The target is a Sel1 repeat family protein from Gammaproteobacteria.

Target sequence: MKITHTLSALALGSLLTMAMPASADYATGIAAYEAGDYQQALLAFEVDANNGHARAQERLGNMYRTGQGTRPDPVVAIKWLTLAYTNGLRSTLPTLETLRESITEAQLVEGEQMALSWLEDANRIVFADDDTDALYDAQGF

Starting minibinder: MTIEELKKEIEELIEKMKDIDPELAESQQKLYDEAVKEGNLEIKYLRLSFILYALRYDFKEKKKQ

Predicted structure:
């Protein structure tokens, strides 16, 4: 009679799945930017930009436009500056208009299409999960 | 959405915004008038779409007040 069975068990590691990134916010991004740590500033602004924070979106768009912490990328700049505008930051409009004039039509369409896709994805999630029908309720005056 | 559907909804929302925030309605009207003049249909569609999303955002923010 033989055989010892050692279950090759996974180490009992019920680590809570903490898939959340390290916290970042607009103030953290500004502090990194002012310290000249542009890669950290990009990371912090990207978190807030994806949450719909228009000032973070403007910062991110301008950093891509000028190549701070990244190679210059006018397509990504158009995406984020357009989103900042649509998320209420109307003061981005002059910068956005100047950028539109300085790039090719193909670059403009690509960047604007990325912005539209972002908005459509965000609205799908919001409609699945909360009271966004409040926009329709506002018409009920 | 078609371009005509976008235009109809934008015009309705701008009219409603005139009663709430006429300065905002005027600024959106100016952007709308420029977008309607765009001859490239793909660019026109994109510009009208962003005006619509901005107006929807504005109404959502007014509701929070």
């Amino acid at each position: 009679m033989k055989i010892t069975h050692t279950l090759s068990a996974l180490a009992l590691g019920s680590l809570l799945t903490m898939a959340m990134p390290a916290s970042a916010d607009y103030a953290t991004g500004i502090a990194a930017y002012e310290a000249g740590d542009y890669q950290q500033a990009l990371l912090a602004f990207e978190v807030d930009a994806n949450n719909g924070h228009a000032r973070a979106q403007e910062r991110l768009g301008n950093m891509y436009r000028t190549g701070q912490g990244t190679r210059p990328d006018p397509v990504v700049a158009i995406k984020w500056l357009t989103l900042a505008y649509t998320n209420g930051l109307r003061s981005t409009l002059p910068t956005l208009e100047t950028l539109r004039e300085s790039i090719t039509e193909a670059q403009l369409v690509e960047g604007e299409q990325m912005a539209l896709s972002w908005l459509e994805d965000a609205n799908r999630i919001v409609f699945a999960d909360d009271d966004t029908d409040a926009l329709y309720d506002a018409q009920g005056f | 959405m078609t371009i005509e559907e976008l235009k109809k909804e934008i015009e309705e929302l701008i009219e409603k915004m005139k009663d709430i925030d006429p300065e905002l309605a005027e600024s959106q009207q100016k952007l709308y008038d420029e977008a309607v003049k765009e001859g490239n249909l793909e660019i026109k569609y994109l510009r009208l779409s962003f005006i619509l999303y901005a107006l929807r955002y504005d109404f959502k923010e007014k509701k929070k007040q």

All structures and outcomes here are computed predictions, not experimental measurements.

## Variant 1

Binder Leu46 rests against target Val109, Glu112, Gln113 and Leu116; binder Ser49 grazes Leu116, and Lys16 has no steady partner. What do K16E, L46P and S49L do?

Prediction: The variant ranks far worse than the starting baseline, with no reliable pose. Proline probably disrupts helix 3, though its effect is not isolated.

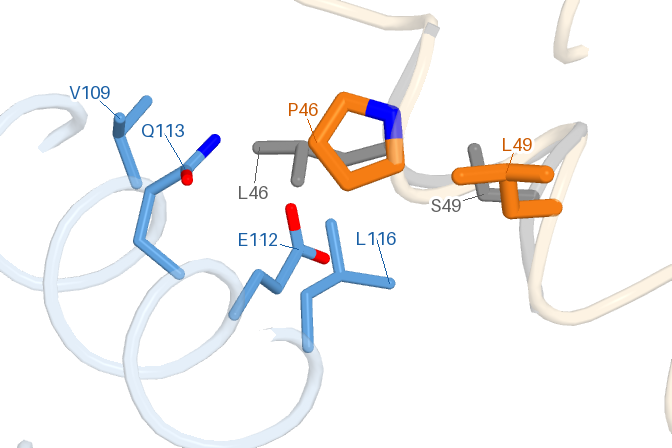
L46P and S49L near target Val109 and Leu116, with old side chains gray, new ones orange and target residues blue. Throughout, dashed lines are the polar contacts of just the one model drawn; a bond that most other predictions lack is treated as absent in the text.

## Variant 2

Beside Leu46, binder Phe50 nestles among target Thr82, Thr86, Glu112, Ala115, Leu116 and Leu119. What happens when L46F and F50W enlarge both?

Prediction: Computed binding goes down sharply, and docking becomes uncertain. Together, the larger rings may overcrowd this surface.

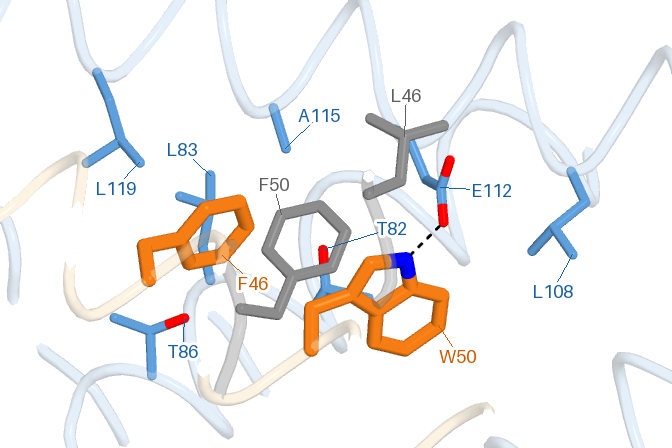
F50W and L46F near target Thr82, Glu112 and Leu119.

## Variant 3

Binder Gln28 hydrogen-bonds to target Tyr85, while binder Arg47 pairs with target Glu112 but lies against positive Arg100. How do Q28E and R47Y fare alongside F50R at the packing site?

Prediction: A large predicted loss, with no dependable placement. Burying a charge and removing a salt bridge are both plausible costs.

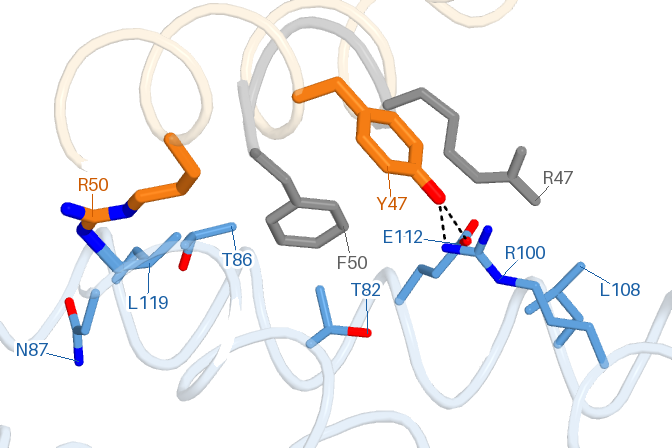
F50R and R47Y near target Thr86, Arg100 and Glu112.

## Variant 4

Binder Tyr57 lies against target Asn87 and Gly88, hydrogen-bonding to the Asn87 backbone. Binder Arg56 makes no lasting contact. What follows from R56N and Y57H?

Prediction: The variant ranks far better and becomes the baseline. The pose shifts; His57 keeps the Asn87 contacts but leaves Gly88, and Asn56 has no steady partner. Smaller side chains may seat more easily, but the contacts do not explain the gain.

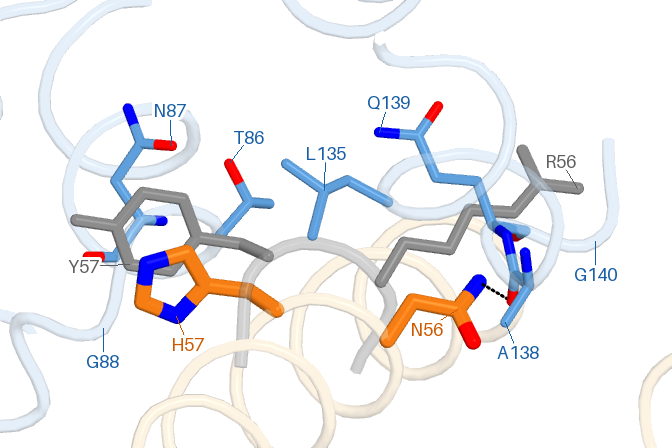
Y57H and R56N near target Asn87 and Gly88.

## Variant 5

Binder Leu31 meets target Tyr85 and Leu93, Glu42 meets target Val109, and Leu46 meets target Glu112, Gln113 and Leu116. Where do L31P, E42V and L46V lead?

Prediction: They are expected to hurt greatly, and no clear pose emerges. Proline may distort helix 2, while valines favor helices less than the residues they replace.

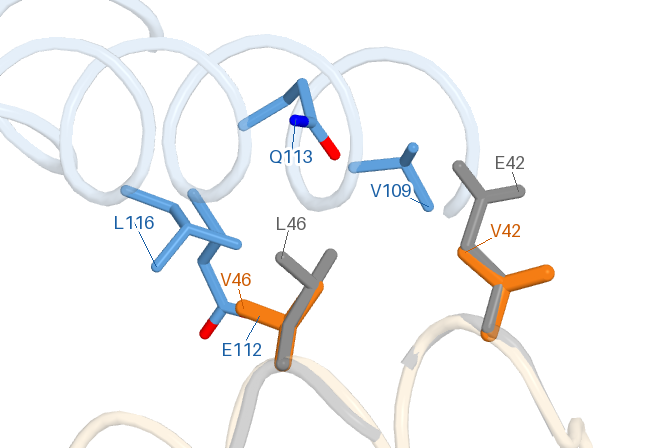
L46V and E42V, overlaid on the earlier pose, near target Val109 and Leu116.

## Variant 6

Neither Ser27 nor Ala35, on binder helix 2, consistently touches the target. How do S27E and A35H rank?

Prediction: Far worse, with the binder's placement unresolved. The original contacts offer no explanation.

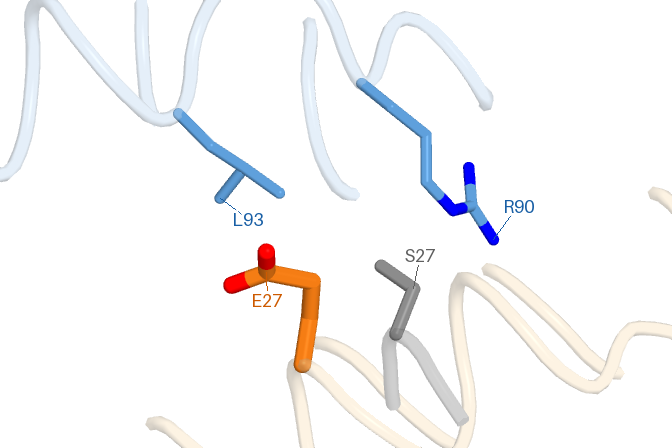
S27E, overlaid on the earlier pose, near target Arg90 and Leu93.

## Variant 7

Binder Gln28 still hydrogen-bonds to target Tyr85, and binder Asn56 lacks a regular partner. What should we expect from Q28V and N56S?

Prediction: The pair is predicted to be very damaging, yielding no trustworthy complex. Valine's side chain cannot hydrogen-bond and suits helices poorly; either could contribute.

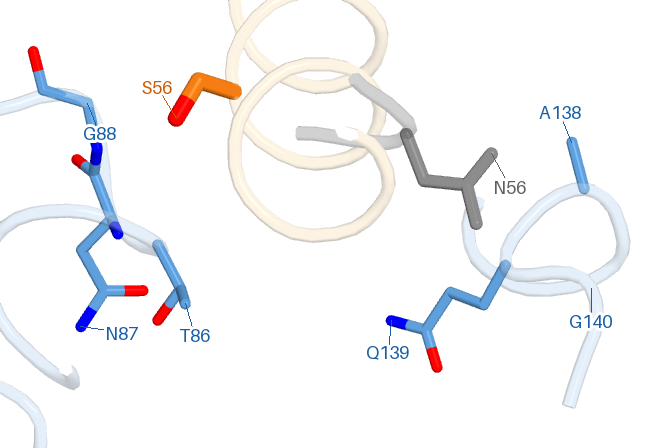
N56S, overlaid on the earlier pose, near target Asn87 and Gln139.

## Variant 8

Binder Leu24 and Ser49 brush target Arg90 and Leu116, respectively, while Phe50 occupies the patch around target Ala115. What comes of L24F, S49P and F50L?

Prediction: Computed binding goes down steeply, leaving the new contacts uncertain. Proline within helix 3 is the likeliest cause, since it cannot donate a backbone hydrogen bond.

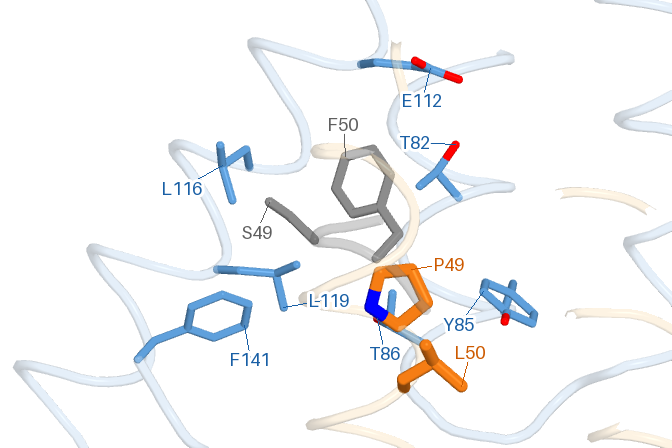
F50L and S49P, overlaid on the earlier pose, near target Thr82 and Leu116.

## Variant 9

Binder Gln28 and Leu31 both engage target Tyr85, and binder Glu42 leans on target Val109. How does the design respond to Q28M, L31R and E42I?

Prediction: It ranks far worse and finds no convincing pose. Arginine may be a poor replacement for leucine against a largely nonpolar patch.

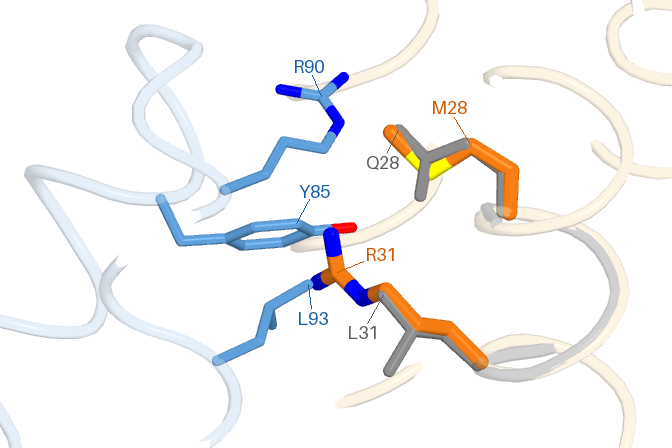
L31R and Q28M, overlaid on the earlier pose, near target Tyr85, Arg90 and Leu93.

## Variant 10

Flanking the well-packed Phe50, binder Ser49 and Ile51 lightly touch target Leu116 and Tyr85, respectively. Do S49L, F50Y and I51S help or hurt?

Prediction: They are expected to hurt badly, and docking is unreliable. Tyrosine may bury an unpaired hydroxyl, while losing isoleucine could loosen the binder's core.

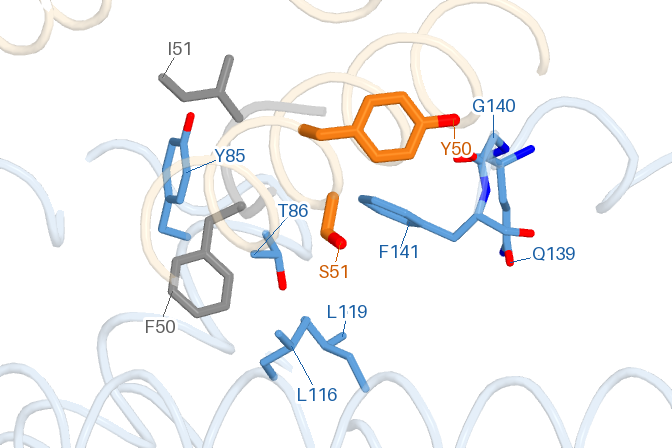
F50Y and I51S, overlaid on the earlier pose, near target Tyr85 and Leu119.

## Variant 11

Binder His57 hydrogen-bonds to the backbone of target Asn87, Ser49 skims target Leu116, and binder Asn56 remains unpartnered. What about S49L, N56K and H57I?

Prediction: The predicted loss is large, with no settled pose. Isoleucine cannot replace histidine's hydrogen bond, which may be part of the cost.

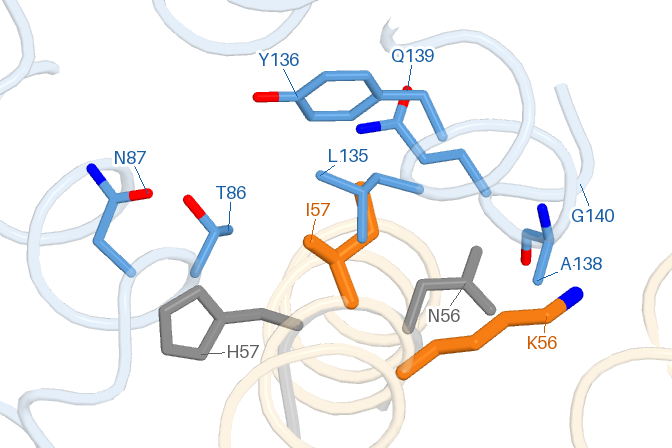
H57I and N56K, overlaid on the earlier pose, near target Thr86 and Asn87.

## Variant 12

Binder Asn40 hydrogen-bonds to target Glu105, and Asp58 pairs with target Arg90. Binder Tyr53 touches target Thr86 and Leu119 and hydrogen-bonds to Asn123. What do N40D, Y53E and D58A bring?

Prediction: Computed binding goes far down, and placement is doubtful. Likely costs include repulsion from Glu105, lost aromatic packing and a missing salt bridge.

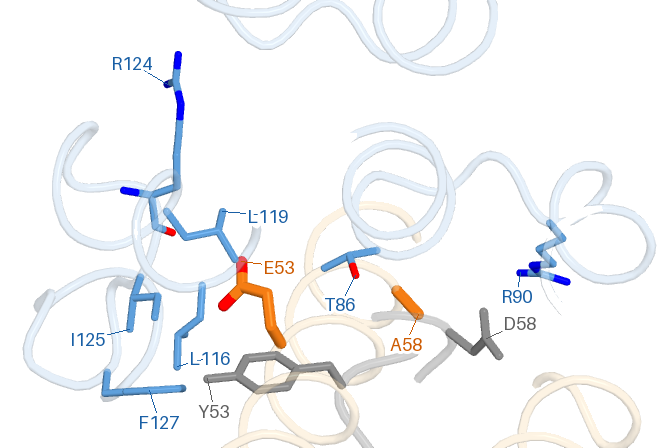
Y53E and D58A near target Arg90 and Leu119.

## Variant 13

Binder Leu31, Tyr53 and Asp58 have target Tyr85, Leu119 and Arg90 among their respective partners. How do L31R, Y53Q and the charge-preserving D58E compare with the baseline?

Prediction: They rank far worse, without a credible pose. Keeping the acid probably cannot offset replacing two packing residues with more polar ones.

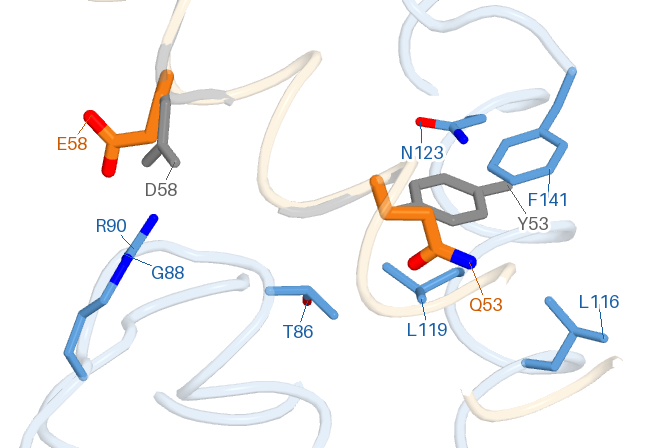
Y53Q and D58E, overlaid on the earlier pose, near target Arg90, Leu119 and Asn123.

## Variant 14

Binder Tyr45 just reaches target Leu116, Phe50 fills the patch around target Ala115, and binder Phe59 has no persistent contact. What results from Y45S, F50L and F59Y?

Prediction: A predicted gain, so all three substitutions join the baseline. In a shifted pose, Leu50 retains target Thr82, Glu112, Ala115 and Leu116, while Ser45 and Tyr59 make no steady contact. Binder Arg47 gains a salt bridge to target Glu105, and binder Ser49 and Tyr53 settle against Leu116.

Binder Gln28 and Asn40 lose their hydrogen bonds, and Glu42 leaves target Val109. Reduced bulk may let helix 3 seat better, though no single substitution can take the credit.

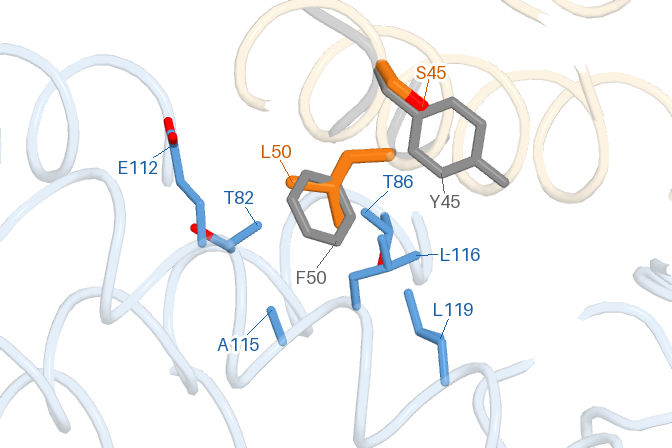
F50L and Y45S near target Thr82, Ala115 and Leu116, with the old binder overlaid on the new pose.

## Variant 15

Binder Ser49 now sits against target Leu116, and Lys60 hydrogen-bonds to the backbone of target Asp137. What is the effect of S49V and K60H?

Prediction: They are predicted to be strongly damaging. Val49 keeps Leu116, but His60 has no steady partner. The pose shifts: binder Ile43 and Leu46 gain packing, but Arg47 trades target Glu105 for proximity to like-charged Arg100. Binder Leu50 and Tyr53 lose target Ala115 and Asn123, respectively. The lost polar contacts probably outweigh the added packing.

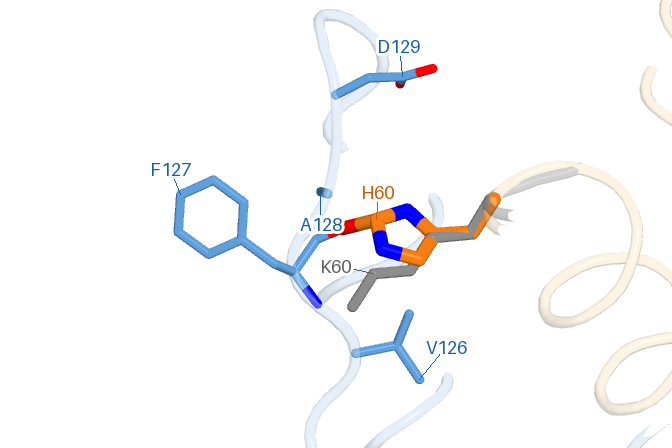
K60H near target Phe127 and Asp129, with the old binder overlaid on the new pose.

## Variant 16

Binder His57 now hydrogen-bonds to both backbone and side chain of target Asn87; binder Asn56 still lacks a partner. Where do N56R and H57K leave us?

Prediction: The variant ranks worse. The binder shifts, Lys57 touches Asn87 without hydrogen bonding, and binder Tyr53 loses its bond to target Asn123. Flexible lysine may not reproduce the geometry a ring provides.

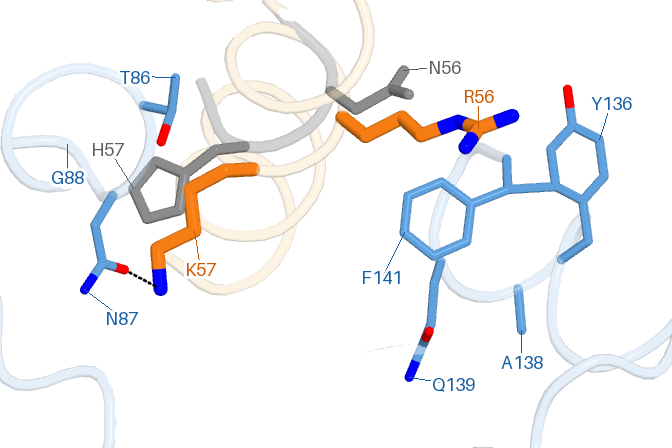
H57K and N56R near target Asn87 and Gly88.

## What the target wants

Variant 14 is the best design, carrying Y45S, F50L, R56N, Y57H and F59Y. It ranks far better than the start and has a confidently predicted interface.

Final sequence: MTIEELKKEIEELIEKMKDIDPELAESQQKLYDEAVKEGNLEIKSLRLSLILYALNHDYKEKKKQ

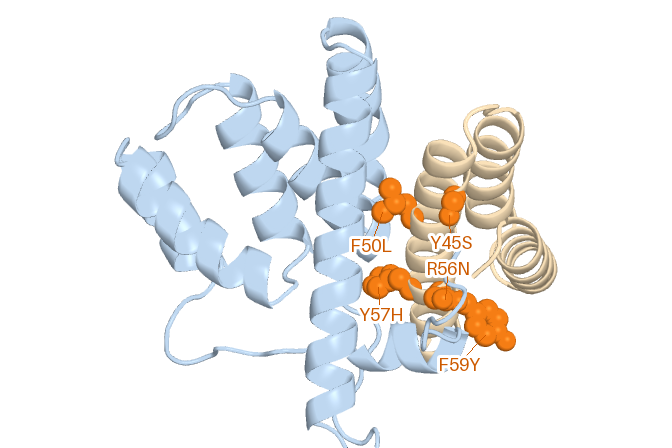
The final complex, with target pale blue, binder pale orange and substituted side chains as orange spheres.

The predictions favor an interface carried by binder helix 3. Leucines at 46 and 50 and an aromatic Tyr53 cover the target helix around Leu116, while Leu31 on binder helix 2 adds nonpolar packing against target Tyr85.

Around this center, they favor matched polar groups: positive Arg47 for target Glu105 and Glu112, negative Asp58 for target Arg90, and hydrogen bonds from binder Tyr53, His57 and Lys60 to target Asn123, Asn87 and the Asp137 backbone, respectively.

They disfavor helical prolines, extra bulk or charge at binder position 50, and arginine at 31 or glutamate or glutamine at 53. Because every variant combines substitutions, these preferences for individual positions remain inferences.